User: I have an antibody Fv and its target, a YppE family protein from Cytobacillus. How does the starting design sit?

Target: MSKYKELYDLSIYLLECNDKSLRQLESIKNEEGYEPDFFHAVKPFADKVHEALKEWKKLSLEWIKEQHPKYIYQMQIDTAYENIELVTVQSFYQDTRIKKFKDMHQSIQYLLQSIIEQINERNGAQL

Starting design: VH: EVQLVQSGAEVKKPGESLKISCKGSGYFLEDVSIHWVRQAPGQRLEWMGSISVFIRVPAYNQKFKDRFVFSLDTSVSTAYLQISSLKAEDTAVYYCARGPRLPLDYWGQGTTVTVSS VL: DIQMTQSPSSVSASVGDRVTITCSASQGIQHFLNWYQQKPGKAPKLLIYHAHFLQSGVPSRFSGSGSGTDFTLTISSLQPEDFATYYCQYHYLDRLTFGGGTKLEIK

In silico complex, binder last:
Amino acid sequence: MSKYKELYDLSIYLLECNDKSLRQLESIKNEEGYEPDFFHAVKPFADKVHEALKEWKKLSLEWIKEQHPKYIYQMQIDTAYENIELVTVQSFYQDTRIKKFKDMHQSIQYLLQSIIEQINERNGAQL
Amino acid sequence: EVQLVQSGAEVKKPGESLKISCKGSGYFLEDVSIHWVRQAPGQRLEWMGSISVFIRVPAYNQKFKDRFVFSLDTSVSTAYLQISSLKAEDTAVYYCARGPRLPLDYWGQGTTVTVSS
Amino acid sequence: DIQMTQSPSSVSASVGDRVTITCSASQGIQHFLNWYQQKPGKAPKLLIYHAHFLQSGVPSRFSGSGSGTDFTLTISSLQPEDFATYYCQYHYLDRLTFGGGTKLEIK
């Protein structure tokens, strides 16, 4: 098995969560009468993402230390951590500034895709 | 163990509606996506779309955005596919599948739908 | 939209043969290519995900390779239970496209 399979799987999960968050915000932006459902939607989703995000950060920093990936540094991990927490919650609120949200979304997507690609390139085949 | 169990075969006439159920066991539908895939007789697998538990926005393949509605009832761990205004070309086997972190790794057994006059 | 083309559309082979099935994407899809096996009257079963990874419980005679636009599924020593239709699938986020399938028949 790949030593970094869990980091890879969490990166895929967070990439999907980031995409779902954008679709959520775009869907609610013009919805009349929309009210966020904090206890049955916002909090449960944010909590699930946060649990994954903590493990993802720990494993990402270990991977950087051990494998020295190209152009991926701790500062980008720290920034993505903060941005993922923000977009996860902001995706449920109509007053979110869509342009700033999309900038964070794109930054998250780029980093997660880079991690996924570099882990896959170094594995090359099933371990 | 995770299982997806679908409702039984349906024989319908054009213009009627139906609702296929996909009940999950061995887990509560927490933070998972349920995908719907159809296969007409002798044809390839065709992705119809997906729905997620906490994010209310389903994703539809453009081909299926009109007469096809995905829904969830988390109280009974069940996903639904509703098809309205049935046409003969809707004759197919309909599968539900799960795949939030991995591609579609668990599949229902399929529901055969026959639409004929 | 990304199109997936499989070849051959069918193949006959003997037990013990090495079989290779190919899948081509209309544009680059990196490594986001999966392989499924479907037996008559049954739901598809995931074999290989993300071009290379063997799904749990799948025999080691199955392997996948490729990246970008060209991918292969290889069965190193064909067994009687491997007769089925094999599908490749592009899957990235909420974008999924199945190939047309390859029917593998055992002589």

Expert: All structures and binding outcomes here come from computation, not measurement. Numbering runs sequentially along each chain.

The Fv lies across a largely helical surface. On the heavy side, Phe54 and Ile55 of CDR-H2 pack against target Phe45, with polar contacts to target Glu16 and Lys20 nearby. The light chain reaches target Tyr8, Ile12 and Leu15, along with the stretch from Gln113 to Asn120.

User: Light Phe32, in CDR-L1, rests on target Ile116. What happens to binding with F32I?

Expert: Predicted binding falls sharply, and no reliable pose emerges. A shorter, branched side chain may be unable to replace the ring's broad surface. The starting design remains the reference.

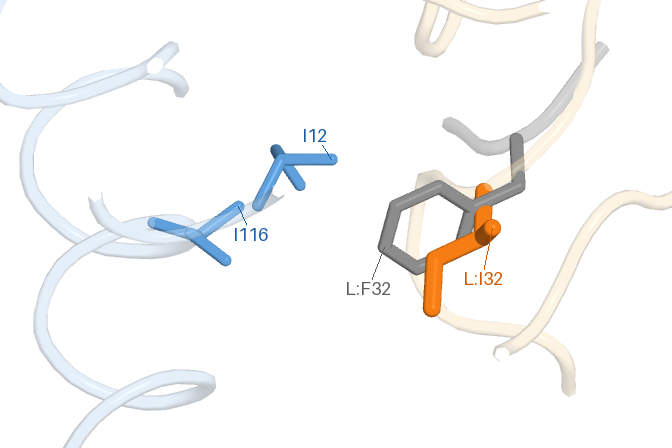
Light F32I near target Ile12 and Ile116, with the old side chain gray, the new one orange and target residues blue. Each close-up shows one of several predicted models, with close polar atoms joined by dashes; some don't hold up in repeat predictions, and the text doesn't count them.

User: Heavy Glu30 pairs with target Lys48, and light His52 grazes Asn120. Light Asp94 pairs with target Arg23 but lies near Asp19. Any penalty from heavy E30D + light H52N + light D94K?

Expert: None is predicted, and no bonus either, so the reference stands. Asp30 keeps the salt bridge, Asn52 hydrogen-bonds to target Asn120 and Asn123, and Lys94 puts a positive charge beside Arg23. Gains and losses may cancel.

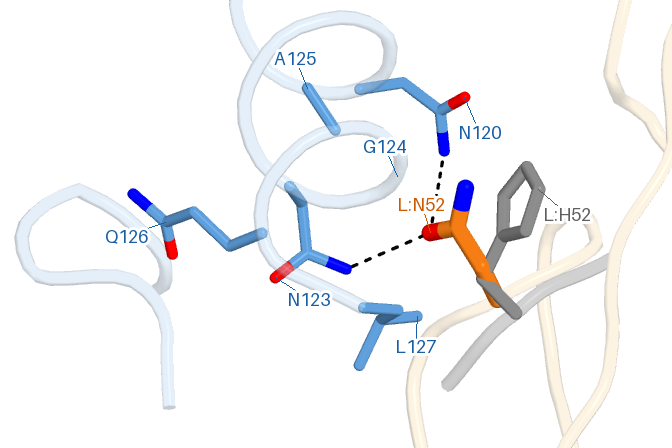
Light H52N with target Asn120, Asn123 and Leu127.

User: Suppose only light Asp94 changed, in CDR-L3 between target Asp19 and Arg23. Would D94T make a poorer binder?

Expert: No, a better one by prediction, and it becomes the reference. Thr94 packs on Arg23, while heavy Asp31 gains a salt bridge to target Lys20. With opposite charges flanking position 94, either aspartate or lysine probably meets some repulsion, which neutral threonine avoids.

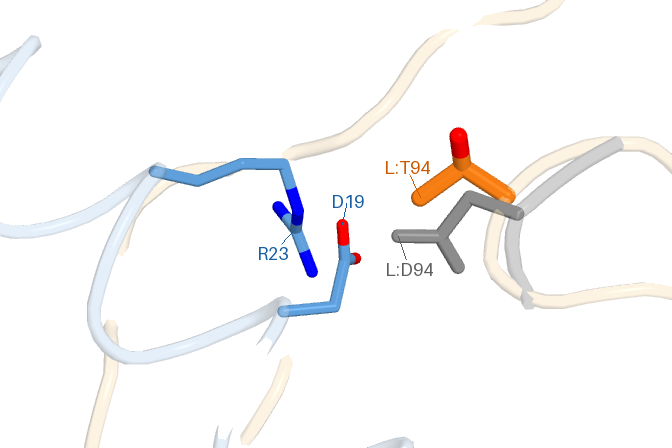
Light D94T with target Asp19 and Arg23.

User: Next door, light Leu93 lies against target Leu15, Glu16 and Asp19. What does L93R do?

Expert: Predicted binding drops steeply, so Leu93 stays. Arginine forms a salt bridge with Asp19 and a hydrogen bond to Gln109, but leaves Leu15 and Glu16. That packing seems to be worth more than the new polar contacts.

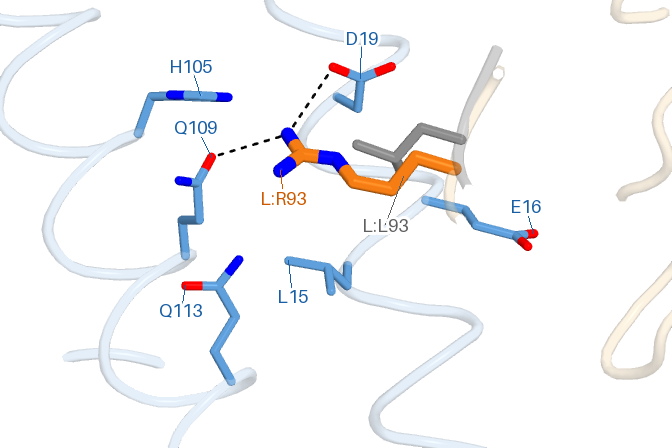
Light L93R with target Leu15, Glu16, Asp19 and Gln109.

User: Light His52, in CDR-L2, only brushes target Asn120, Asn123 and Leu127. Any cost to H52N alone?

Expert: No predicted cost and no gain, so it is not kept. Asn52 hydrogen-bonds to both target asparagines, but light His31 loses its bond to Asn120, perhaps making this an even exchange.

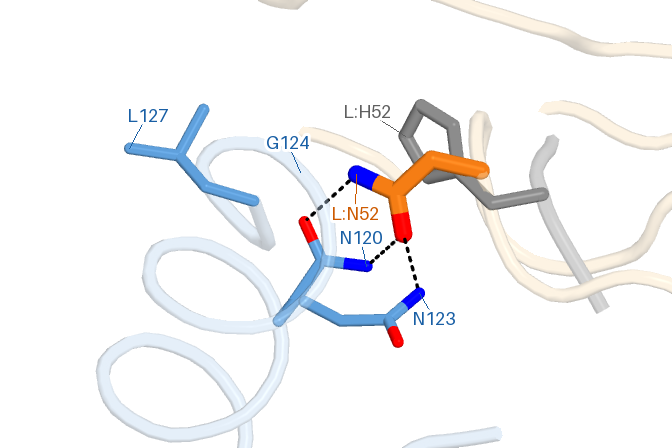
Light H52N with target Asn120, Asn123, Gly124 and Leu127.

User: In the reference, heavy Glu30 skims target Lys48, heavy Phe54 covers Pro44 and Phe45, and light Leu93 meets Leu15, Glu16 and Asp19. Would heavy E30D + heavy F54L + light L93I make a poorer binder?

Expert: Yes, far poorer in the prediction, and none is kept. Asp30 gains a salt bridge to Lys48, but Leu54 retains only Phe45 and Ile93 only Asp19. Lost packing is a likely cause, though this trial cannot single out one substitution.

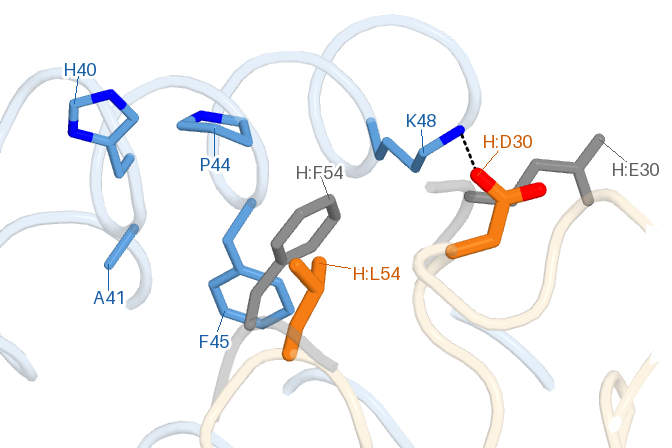
Heavy F54L and E30D with target Pro44, Phe45 and Lys48.

User: Light His31, in CDR-L1, packs against and hydrogen-bonds to target Tyr8 and Asn120. How does binding respond to H31V?

Expert: It is predicted to decrease, so His31 stays. Valine still touches Asn120, but its side chain cannot form hydrogen bonds, and the link to Tyr8 disappears. Bridging these two parts of the target probably matters.

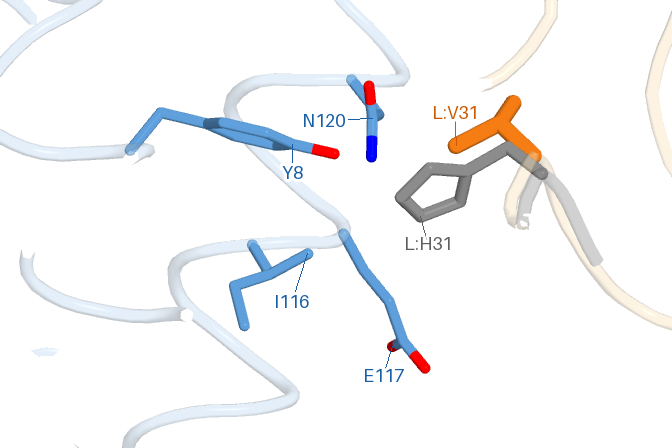
Light H31V with target Tyr8 and Asn120.

User: Beside that His31 bridge, light Phe32 now just grazes target Ile12 and Ile116. Light His50 bonds to Tyr8 and packs on Tyr8 and Ile12. Any penalty from light H31Y + F32L + H50S?

Expert: Yes, a predicted penalty, and the reference holds. Tyr31 bonds to the backbone of Asn120 but gives up Tyr8, while Leu32 makes little contact. Ser50 bonds to Tyr8 and Asn120 but loses Ile12. The broken His31 bridge may contribute again, though any of the three could be responsible.

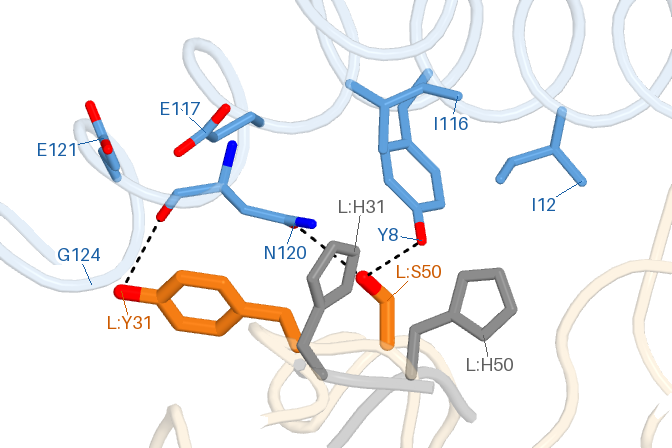
Light H31Y and H50S with target Tyr8, Ile12 and Asn120.

User: Light Tyr49, a framework residue, hydrogen-bonds to target Lys5 and Asp9 and packs on Lys5. Would Y49T weaken the binder?

Expert: Yes, severely by prediction, with no dependable pose, so Tyr49 stays. Threonine has a hydroxyl too, but probably cannot place it far enough out to reach these partners.

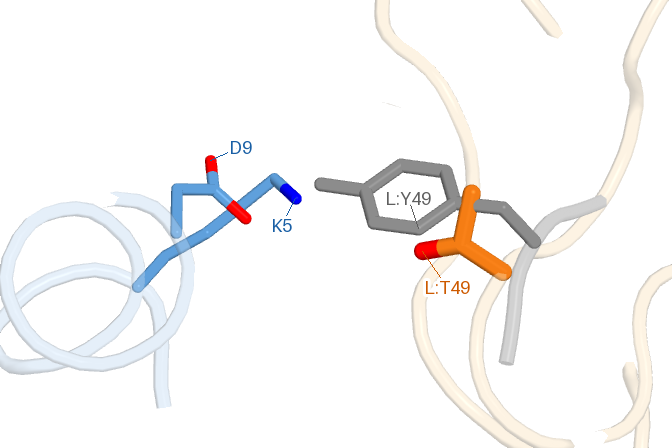
Light Y49T with target Lys5 and Asp9.

User: Light Tyr92, in CDR-L3, packs on target Leu15 and hydrogen-bonds to Gln113. What happens with Y92R?

Expert: Computed binding falls a long way, and the substitution is dropped. Arginine leaves Leu15 and hardly reaches Gln113. The site seems to suit a ring with a polar tip better than a flexible, charged chain.

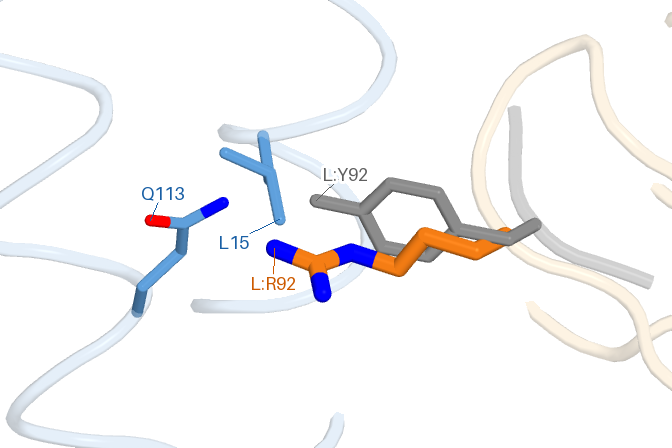
Light Y92R with target Leu15 and Gln113.

User: Heavy Ser52 rests on target Lys20. In CDR-H3, Pro100 has only glancing contact with target Tyr13 and Glu16, as does Arg101 with Asp9. Any penalty from heavy S52E + P100R + R101L?

Expert: None; it's a large predicted bonus, and this becomes the reference. Glu52 forms salt bridges with target Lys20 and Arg23, and Leu101 packs on Asp9, Ile12 and Tyr13. Arg100 has no lasting target contact, though losing proline could reshape the loop. Charge matching and added packing both plausibly help, but their shares cannot be separated.

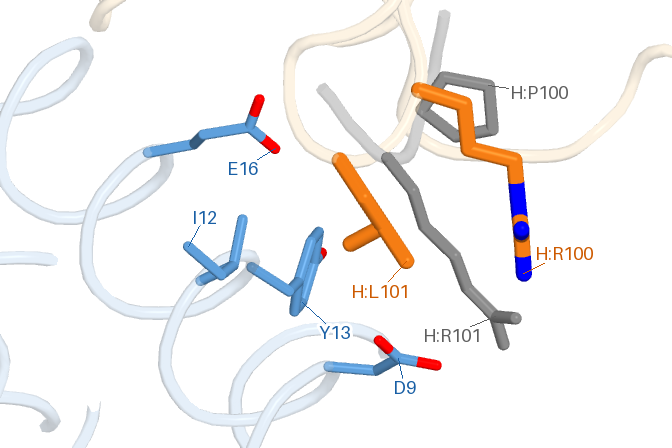
Heavy R101L and P100R with target Asp9, Ile12, Tyr13 and Glu16.

User: Light His50, in CDR-L2, still bonds to target Tyr8 and packs on Tyr8 and Ile12. Suppose H50R were present: a poorer binder?

Expert: No, it is modelled as about as good as before, and His50 stays. Arginine keeps the packing on Tyr8 and pairs with Asp9. However, it sits near the positive Lys5, and light Tyr49 loses its bond to that lysine, which may offset the gain.

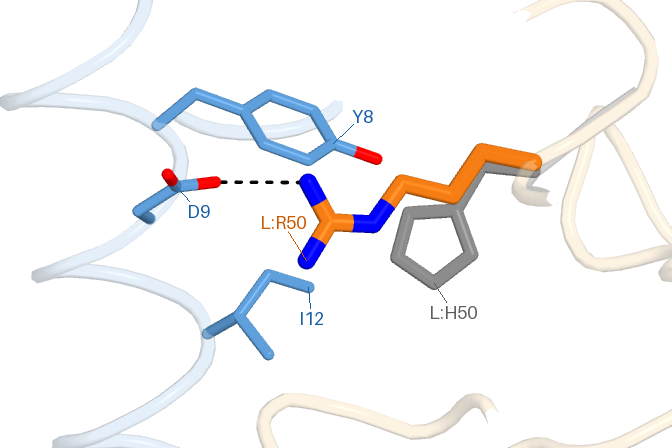
Light H50R with target Tyr8, Asp9 and Ile12.

User: Heavy Ile55 nestles against target Lys20, Phe45 and Phe92. What does I55K do to binding?

Expert: Predicted binding drops drastically, without a credible pose, so Ile55 stays. A positive charge is probably unwelcome among two aromatic rings and another lysine.

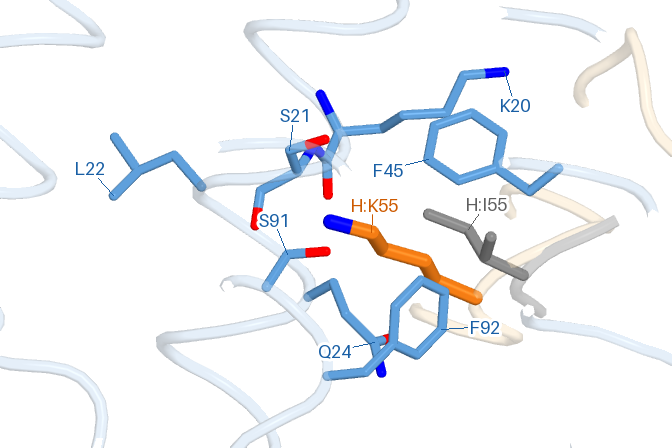
Heavy I55K laid onto the earlier design's pose, with target Lys20, Phe45 and Phe92.

User: Near that same Ile55, heavy Val57 packs on target Arg23, while over on the light chain His52 grazes Asn120. Any penalty from heavy I55L + heavy V57L + light H52N?

Expert: The prediction shows neither penalty nor bonus, so the reference is unchanged. Leu55 keeps both phenylalanines, Leu57 spreads over Lys20, Arg23 and Gln24, and Asn52 bonds to Asn120 and Asn123. Heavy Glu52 loses its salt bridge to Arg23, possibly balancing these additions.

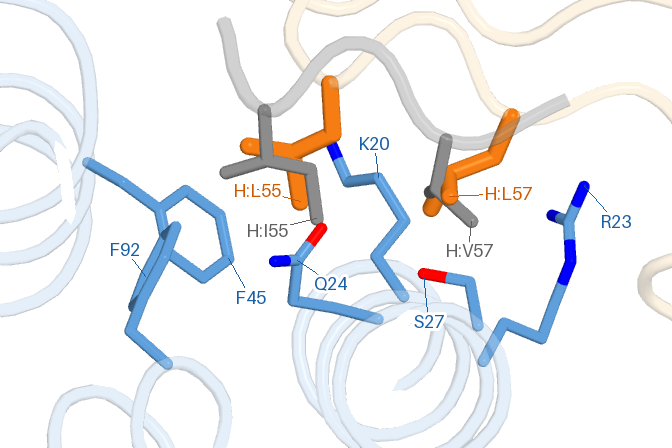
Heavy I55L and V57L with target Lys20, Arg23, Gln24, Phe45 and Phe92.

User: Which design comes out best, and what does this target want?

Expert: The best carries light D94T and heavy S52E + P100R + R101L. It is predicted to bind far better than the start, with a confidently modelled interface.

Final design: VH: EVQLVQSGAEVKKPGESLKISCKGSGYFLEDVSIHWVRQAPGQRLEWMGSIEVFIRVPAYNQKFKDRFVFSLDTSVSTAYLQISSLKAEDTAVYYCARGRLLPLDYWGQGTTVTVSS VL: DIQMTQSPSSVSASVGDRVTITCSASQGIQHFLNWYQQKPGKAPKLLIYHAHFLQSGVPSRFSGSGSGTDFTLTISSLQPEDFATYYCQYHYLTRLTFGGGTKLEIK

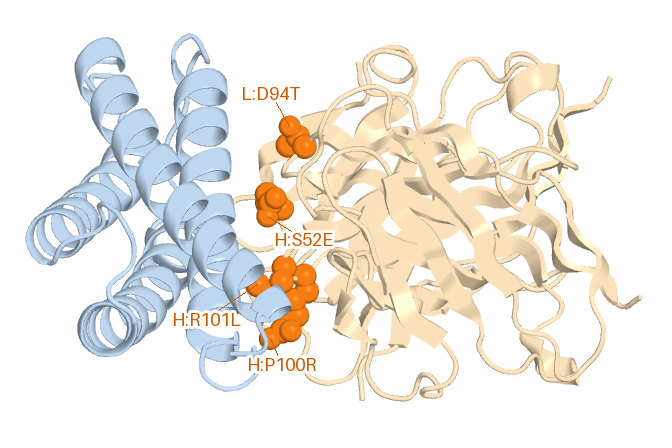
The whole final complex, with the target pale blue, the binder pale orange and side chains that differ from the start as orange spheres.

The predictions favor well-fitted nonpolar packing: heavy Phe54 and an aliphatic residue at heavy 55 around target Phe45, light Leu93 and Tyr92 on Leu15, and light Phe32 at Ile116. They also favor polar rings, with light Tyr49 reaching target Lys5 and light His31 linking Tyr8 to Asn120.

Between target Asp19 and Arg23, neutral threonine does best of the residues tried at light 94. Heavy Glu52 facing Lys20 and Arg23, and heavy Leu101 over Ile12 and Tyr13, are supported only as a set with Arg100. Light 50 and 52 tolerate the single substitutions tried, without gain.

The predictions argue against positive charges at heavy 55 or light 92 and 93, against shrinking the rings at light 31, 32 and 49, and against giving up snug packing for a new salt bridge.